# Shaping a nanobody against a YhgA-like transposase

A lone cysteine lay among the lysines and glutamates of a mostly helical site on the target, a YhgA-like transposase from Eubacteriales.

Target sequence: MLLTEYNEAETMELFKAEYLAEGMEKGMEKGMEKGMEKRLVEQICKKLAKKKSVAAIADELEESEARIELICKIAENYAPNYDVDAILQELSKEA

Starting nanobody: QVQLVESGGGLVQPGRSLRLSCAASGYTSIILYMAWYRQAPGKQRELVASILSNGNADYADSVKGRFTISRDNGKNTVYLQMNSLKPEDTAVYYCNVAADEYWGQGTQVTVSS

Structure prediction before any mutation:
Amino acid sequence: MLLTEYNEAETMELFKAEYLAEGMEKGMEKGMEKGMEKRLVEQICKKLAKKKSVAAIADELEESEARIELICKIAENYAPNYDVDAILQELSKEA
Amino acid sequence: QVQLVESGGGLVQPGRSLRLSCAASGYTSIILYMAWYRQAPGKQRELVASILSNGNADYADSVKGRFTISRDNGKNTVYLQMNSLKPEDTAVYYCNVAADEYWGQGTQVTVSS
């Protein structure tokens, strides 16, 4: 005996929509994170070209010295031309 | 809190060698850039040599082949080996670990007969 009409098709469509929205939100979050990291590396490279210290770079960009140090150690291998995309690729292997 | 202490200067005859040292203290992070500058009386301060933490070095044209910069990252110390010294190398030599932010007191190098 069916006590209530169970709408499996409507329930599955709601589940599919929620799953797709979650996937889109996660994809947008990853894209924003990657773009923000690229801008950070670009700014770091400009400051490295000016010979700034890790402490000064961290203070000016409002980032931790540990994060700046990690990026700077990789970035200085690309001095003086600083290939930002190559630096980012190397940073992703450290993650 | 950052302190830079240069040493190794002195009076030497032309053609002789000197080795300068600069010890940095007060840092909690790796020192990326270390450099030697010099200033002769009546002249502007000029870059002599620089070195990155990975060992990549750069030199002024006037000292290439005669001077060698090196560093010991474990001691936060930079060195300048100065060979074949000439009277024109006479100057106060300054250690620097960031552009225009941290300088040592300087060490006098005098090359004269």
């Amino acid at each position: 005996m069916l006590l209530t009409e169970y709408n499996e098709a409507e329930t599955m469509e709601l589940f599919k929509a929620e799953y797709l929205a979650e996937g889109m939100e996660k994809g947008m979050e990853k894209g924003m994170e990657k773009g923000m990291e690229k801008r950070l590396v670009e700014q770091i490279c400009k400051k490295l070209a000016k010979k700034k210290s890790v402490a000064a770079i961290a203070d000016e960009l409002e980032e931790s010295e540990a994060r700046i140090e990690l990026i700077c150690k990789i970035a200085e291998n690309y001095a003086p031309n600083y290939d930002v995309d190559a630096i980012l690729q190397e940073l992703s292997k450290e993650a | 809190q950052v302190q830079l202490v240069e040493s190794g200067g002195g009076l030497v005859q032309p053609g002789r060698s000197l080795r300068l040292s600069c010890a940095a203290s007060g840092y909690t992070s790796i020192i990326l850039y270390m450099a030697w500058y010099r200033q002769a009386p009546g002249k502007q301060r000029e870059l002599v040599a620089s070195i990155l933490s990975n060992g990549n070095a750069d030199y002024a044209d006037s000292v290439k082949g005669r001077f060698t910069i090196s560093r010991d990252n474990g001691k936060n110390t930079v060195y300048l080996q100065m060979n074949s010294l000439k009277p024109e190398d006479t100057a106060v030599y300054y250690c620097n670990v960031a552009a225009d932010e941290y300088w040592g007191q300087g060490t006098q190098v005098t090359v004269s007969s």

Numbering ran sequentially along each chain, without an antibody scheme. All structures and binding effects were computed, not measured. Every substitution was made in the nanobody, and each mutant was compared with the best so far, the working design.

## 1. Positions 99 and 101

The first mutant changed alanine 99 to proline and glutamate 101 to valine, both in CDR3. Ala99 had a backbone-to-backbone hydrogen bond with target Lys51; Glu101 had no steady contact. The pair was predicted to be very harmful, and no reliable pose emerged. Proline lacks a backbone NH, which may have mattered, but neither change was isolated.

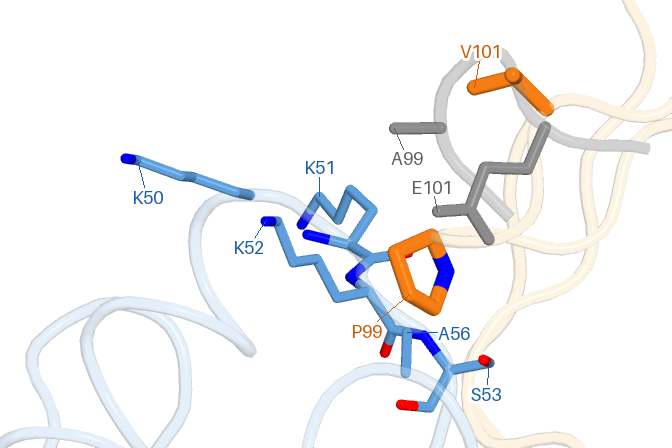
Alanine 99 to proline and glutamate 101 to valine, overlaid on the earlier pose near target Lys51 (old side chains gray, new orange, target blue). Only one of the repeated predictions is pictured each time, with dashes for its possible hydrogen bonds; only those that persist from model to model count as bonds in the text.

## 2. Positions 32, 33 and 57

This mutant changed leucine 32 to methionine, tyrosine 33 to histidine and alanine 57 to proline. In CDR1, Leu32 lay against target Val54 and Cys72, and Tyr33 against Lys51; Ala57 in CDR2 had no steady partner. The modelled interface improved, and all three were kept.

Met32 additionally reached target Leu48 and Glu76, His33 added a hydrogen bond to Leu48's backbone, and Pro57 stayed clear. Methionine's flexibility and histidine's polar ring plausibly suited this patch, though credit could not be divided.

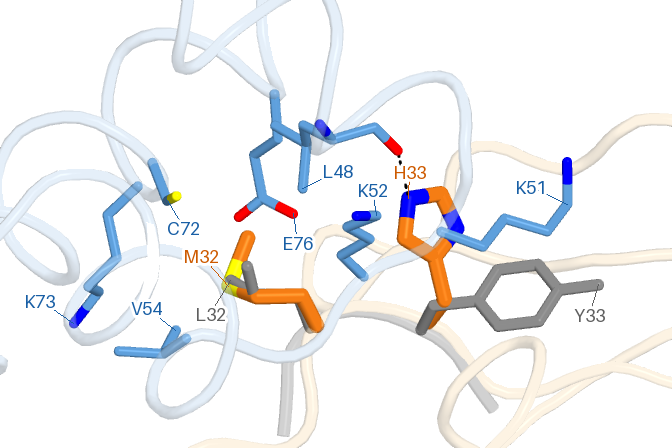
Leucine 32 to methionine and tyrosine 33 to histidine, with target Leu48, Lys51 and Cys72.

## 3. Positions 52, 53 and 99

Next came leucine 52 to phenylalanine, serine 53 to leucine and alanine 99 to threonine. In CDR2, Leu52 rested on target Glu76 and Ser53 hydrogen-bonded to it; Ala99 held target Lys51. The combination was predicted to be harmless, but was not adopted.

Phe52 gained target Leu48 and Leu53 gained Lys73, while Leu53 lost the side-chain bond and Thr99 only grazed the target. Gains and losses perhaps cancelled.

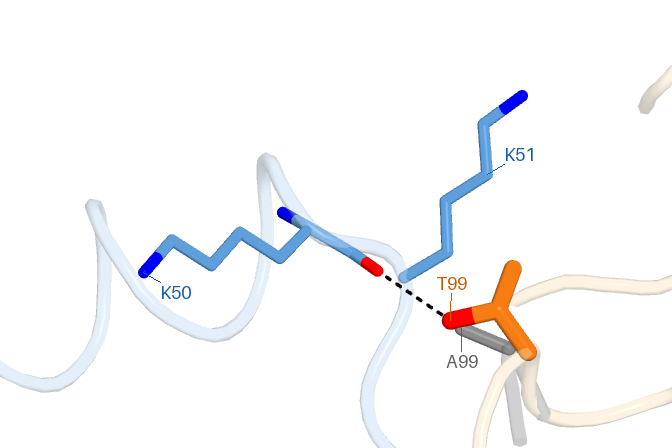
Alanine 99 to threonine, beside target Lys50 and Lys51.

## 4. Positions 54 and 98

The substitutions were asparagine 54 to histidine and alanine 98 to valine. Asn54, in CDR2, hydrogen-bonded to target Glu76 and Asn77; Ala98, in CDR3, touched target Ser53. The modelled interface deteriorated sharply. No dependable pose remained, and either larger side chain might have been responsible.

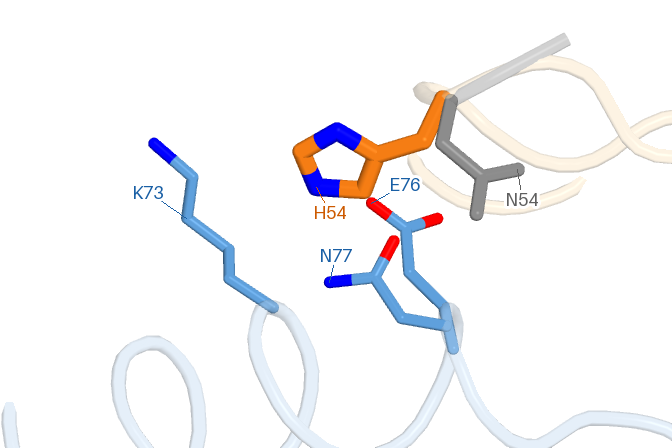
Asparagine 54 to histidine, overlaid on the earlier pose near target Glu76 and Asn77.

## 5. Position 53

Serine 53 to histidine replaced a residue bonded to target Glu76 through both backbone and side chain. It was predicted to be helpful and joined the working design. His53 made the same bonds, so the contacts did not explain the gain.

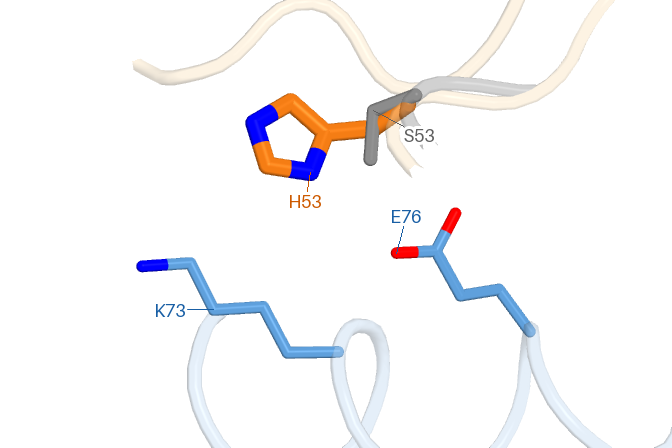
Serine 53 to histidine, with target Lys73 and Glu76.

## 6. Positions 54 and 98

Asparagine 54 to alanine accompanied alanine 98 to proline. Asn54 had bridged target Glu76 and Asn77, and Ala98 had touched target Ser53. A large deterioration followed in the model.

Ala54 lost the Asn77 bond, Pro98 moved against target Lys51, and Ala99 lost its backbone bond there. Both loops may have suffered.

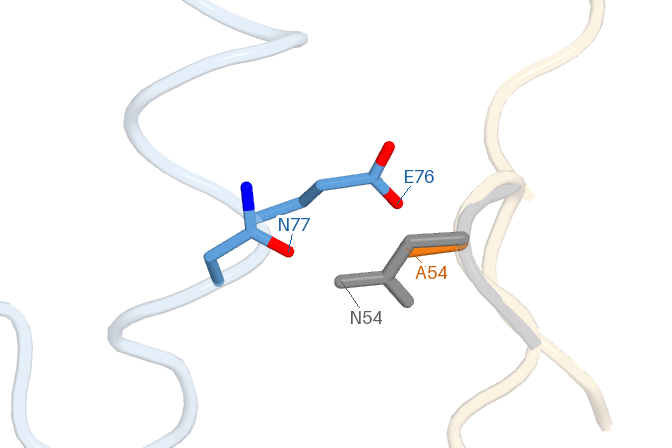
Asparagine 54 to alanine, near target Glu76 and Asn77.

## 7. Position 54

Asparagine 54 to glycine removed the side chain lying against target Glu76 and bonded to Asn77. This was predicted to be harmful. Gly54 retained only its backbone bond to Glu76, and neighbouring His53 lost its side-chain bond, suggesting that asparagine helped organize the loop.

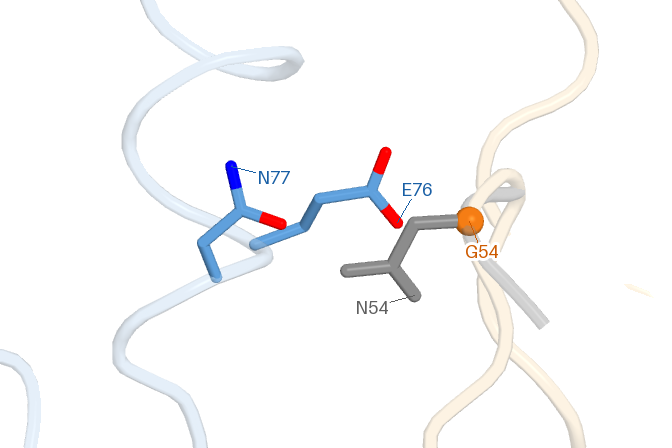
Asparagine 54 to glycine, near target Glu76 and Asn77.

## 8. Positions 50 and 54

Serine 50 to threonine was paired with asparagine 54 to arginine. Ser50, in CDR2, grazed target Lys51, while Asn54 engaged Glu76 and Asn77. The modelled interface deteriorated greatly.

Thr50 remained marginal and Arg54 bonded to both partners, but His33 lost its bond to target Leu48 and Leu52 left Glu76. Preserving local bonds was apparently insufficient.

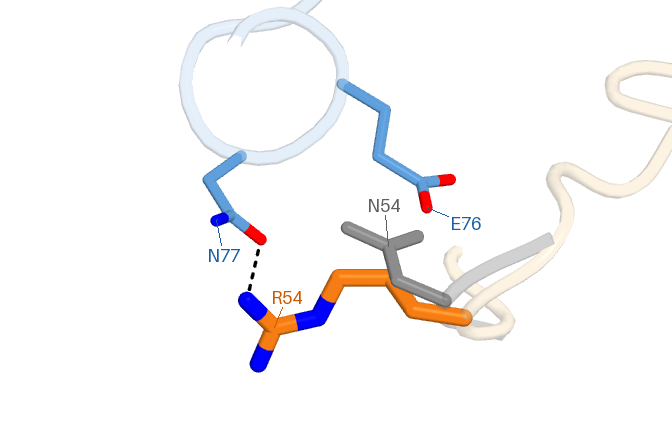
Asparagine 54 to arginine, with target Glu76 and Asn77.

## 9. Positions 53 and 101

This mutant combined histidine 53 to threonine with glutamate 101 to aspartate. His53 bonded to target Glu76; Glu101 brushed target Ser53 and Ala56. Together they were predicted to be harmful. Thr53 kept the bonds and Asp101 had no steady contact, leaving the cause unclear.

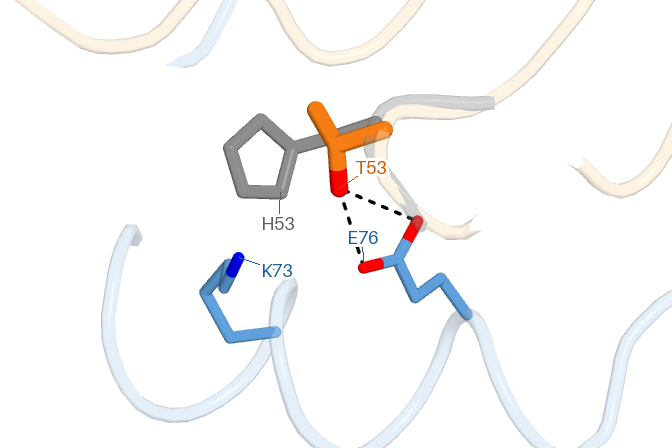
Histidine 53 to threonine, with target Lys73 and Glu76.

## 10. Positions 30, 33 and 54

Here the substitutions were isoleucine 30 to tyrosine, histidine 33 to tyrosine and asparagine 54 to arginine. Ile30, in CDR1, covered target Val54, Glu69 and Lys73; His33 engaged Leu48 and Lys51, and Asn54 engaged Glu76 and Asn77. The predicted effect was severely harmful.

Tyr30 gained bonds to target Glu76 and Cys72's backbone, but Tyr33 lost the Leu48 bond, Met32 left Cys72, and His53 lost its side-chain bond. Arg54 kept both partners. The added bulk possibly displaced established contacts.

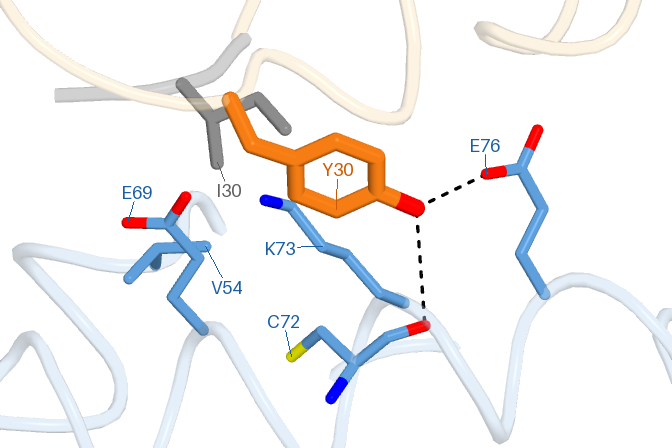
Isoleucine 30 to tyrosine, among target Val54, Glu69, Cys72, Lys73 and Glu76.

## 11. Positions 29 and 98

Serine 29 to asparagine came with alanine 98 to glycine. Ser29, in CDR1, skimmed target Val54, Ala55 and Glu65; Ala98 touched target Ser53. The modelled interface improved, and both were carried forward.

Asn29 lay against Val54 and hydrogen-bonded to Glu65, Gly98 made little contact, and Ser50 settled against target Lys51. The amide's longer reach, glycine's small size, or both may have helped.

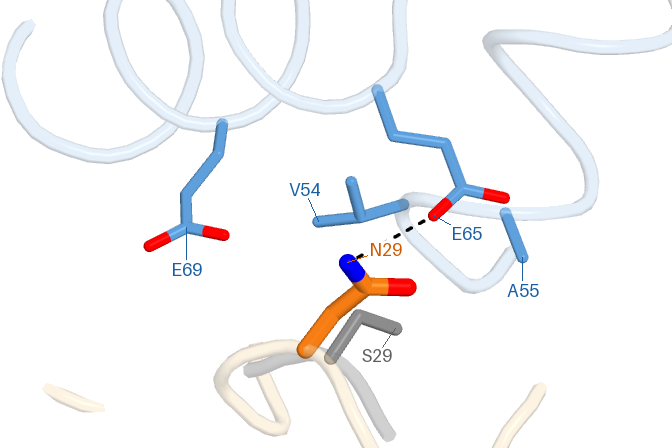
Serine 29 to asparagine, near target Val54 and Glu65.

## 12. Positions 27 and 54

The next pair was tyrosine 27 to phenylalanine and asparagine 54 to tryptophan. Tyr27, in CDR1, grazed target Ser53; Asn54 bonded to target Glu76 and Asn77. In the model, the interface deteriorated markedly.

Phe27 had no steady partner, and Trp54 lost the bonds to Asn77 and Glu76's backbone. A bulky ring was probably a poor replacement for the amide.

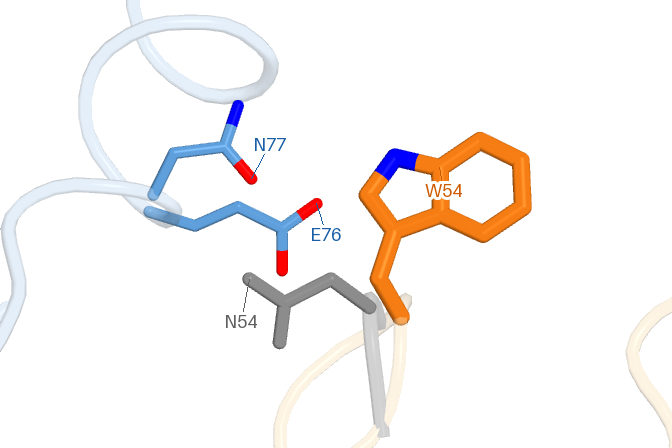
Asparagine 54 to tryptophan, near target Glu76 and Asn77.

## 13. Position 53

Histidine 53 to lysine put a positive charge on a residue bonded to target Glu76. It was predicted to be very harmful and yielded no reliable pose. Nearby target Lys73 might have repelled it, but no contacts were available to check this.

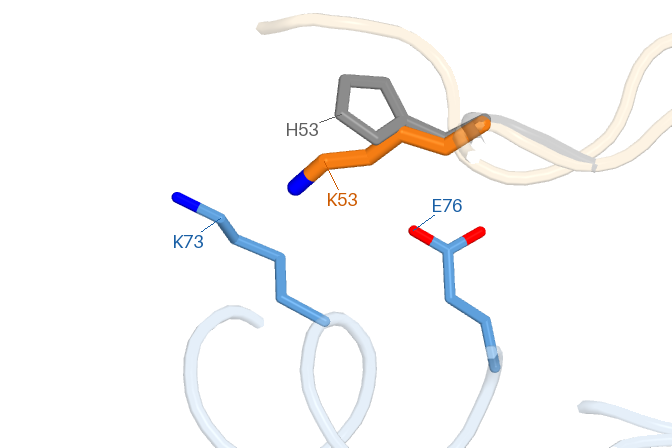
Histidine 53 to lysine, overlaid on the earlier pose near target Lys73 and Glu76.

## 14. Position 27

Tyrosine 27 to lysine altered a residue that only brushed target Ser53. The substitution was predicted to be harmless and was not retained. Lys27 found no steady partner, consistent with a peripheral position.

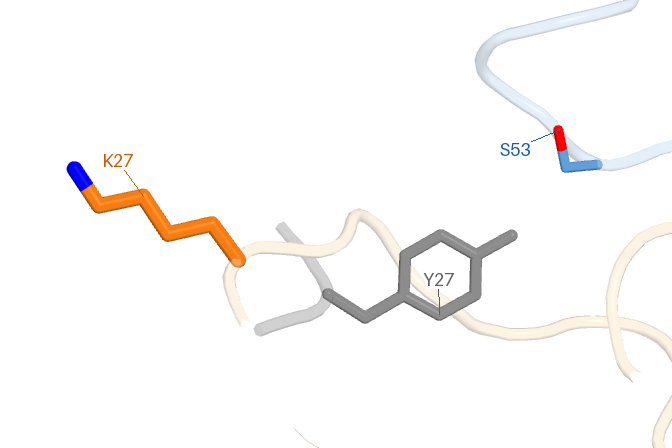
Tyrosine 27 to lysine, near target Ser53.

## 15. Position 99

Alanine 99 to phenylalanine enlarged a residue bonded to target Lys51's backbone and resting on Lys52. The modelled interface deteriorated steeply.

Phe99 lay against both lysines without that bond, Met32 and His33 lost target Leu48, and His33 also left Lys51. The ring seemingly shifted CDR1 as well.

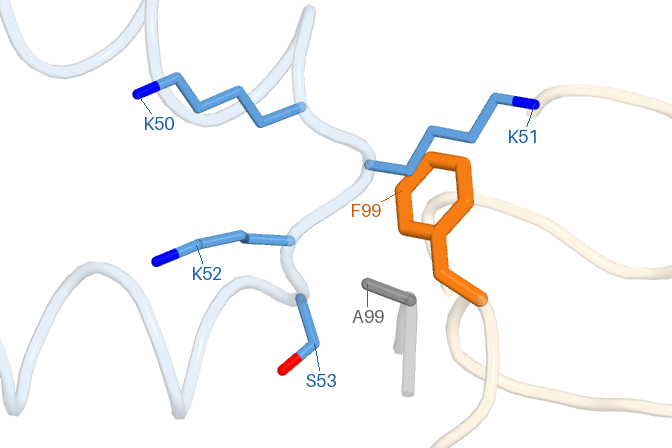
Alanine 99 to phenylalanine, beside target Lys51 and Lys52.

## 16. Positions 52 and 54

Leucine 52 to histidine was combined with asparagine 54 to tyrosine. Both original residues touched target Glu76, and Asn54 also bonded to Asn77. The pair was predicted to be highly harmful. No trustworthy pose emerged; the rings may have crowded CDR2.

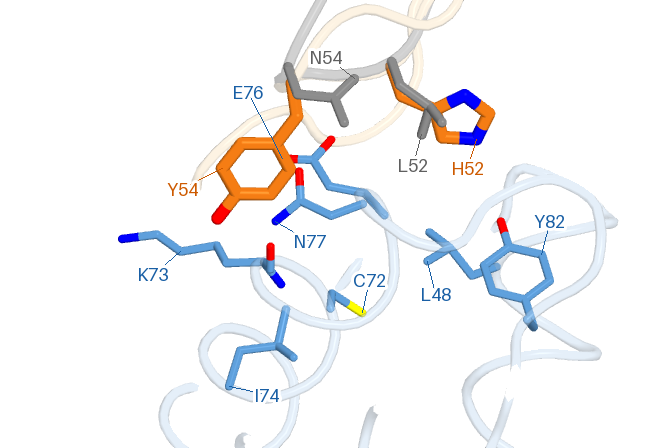
Leucine 52 to histidine and asparagine 54 to tyrosine, overlaid on the earlier pose around target Glu76 and Asn77.

## 17. Position 101

Glutamate 101 to aspartate shortened a side chain that now hydrogen-bonded to target Ser53. The modelled interface deteriorated. Asp101 kept the charge but had no steady contact, suggesting that reach mattered.

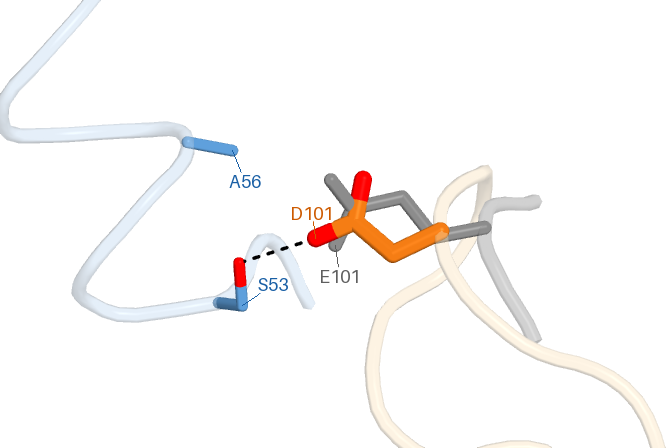
Glutamate 101 to aspartate, near target Ser53 and Ala56.

## 18. Position 54

Asparagine 54 to threonine placed a branched polar residue where the amide had engaged target Glu76 and Asn77. The prediction was strongly harmful. Thr54 touched Glu76 without hydrogen bonds, and His33 lost its bond to target Leu48. Polarity apparently could not replace asparagine's geometry.

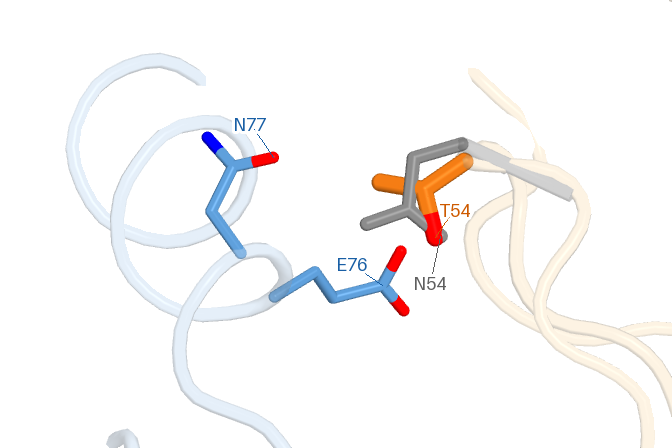
Asparagine 54 to threonine, near target Glu76 and Asn77.

## What the predictions favored

Mutant 11 was best overall, with a confidently modelled interface predicted to be far better than the starting one. It carried Asn29, Met32, His33, His53, Pro57 and Gly98.

Final nanobody: QVQLVESGGGLVQPGRSLRLSCAASGYTNIIMHMAWYRQAPGKQRELVASILHNGNPDYADSVKGRFTISRDNGKNTVYLQMNSLKPEDTAVYYCNVGADEYWGQGTQVTVSS

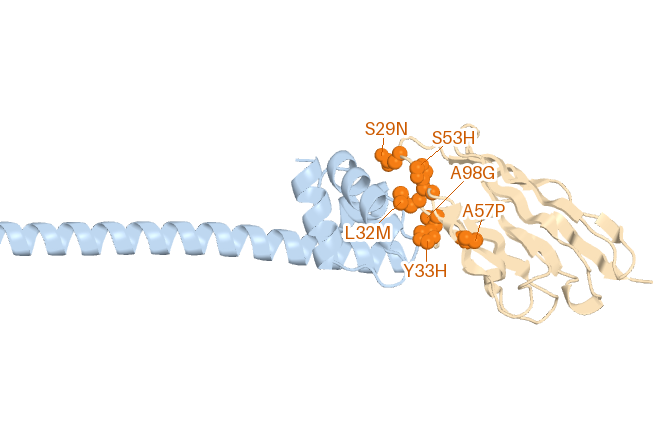
The final complex, with the target pale blue, the nanobody pale orange and changed side chains as orange spheres.

The predictions favored gripping target Glu76 with the nanobody's Leu52, His53 and Asn54, whose compact amide also reached Asn77. In CDR1, they favored an amide at 29 for target Glu65, aliphatic Ile30 against Glu69 and Lys73, flexible Met32 over Leu48 and Cys72, and His33 bonded to Leu48's backbone, although these choices were tested only in combinations. In CDR3, they favored small residues at 98 and 99 beside the target's lysine loop, and a glutamate at 101 long enough to reach target Ser53.

They disfavored lysine at 53, phenylalanine at 99, aspartate at 101, the mutants with CDR3 prolines, and every mutant that replaced Asn54.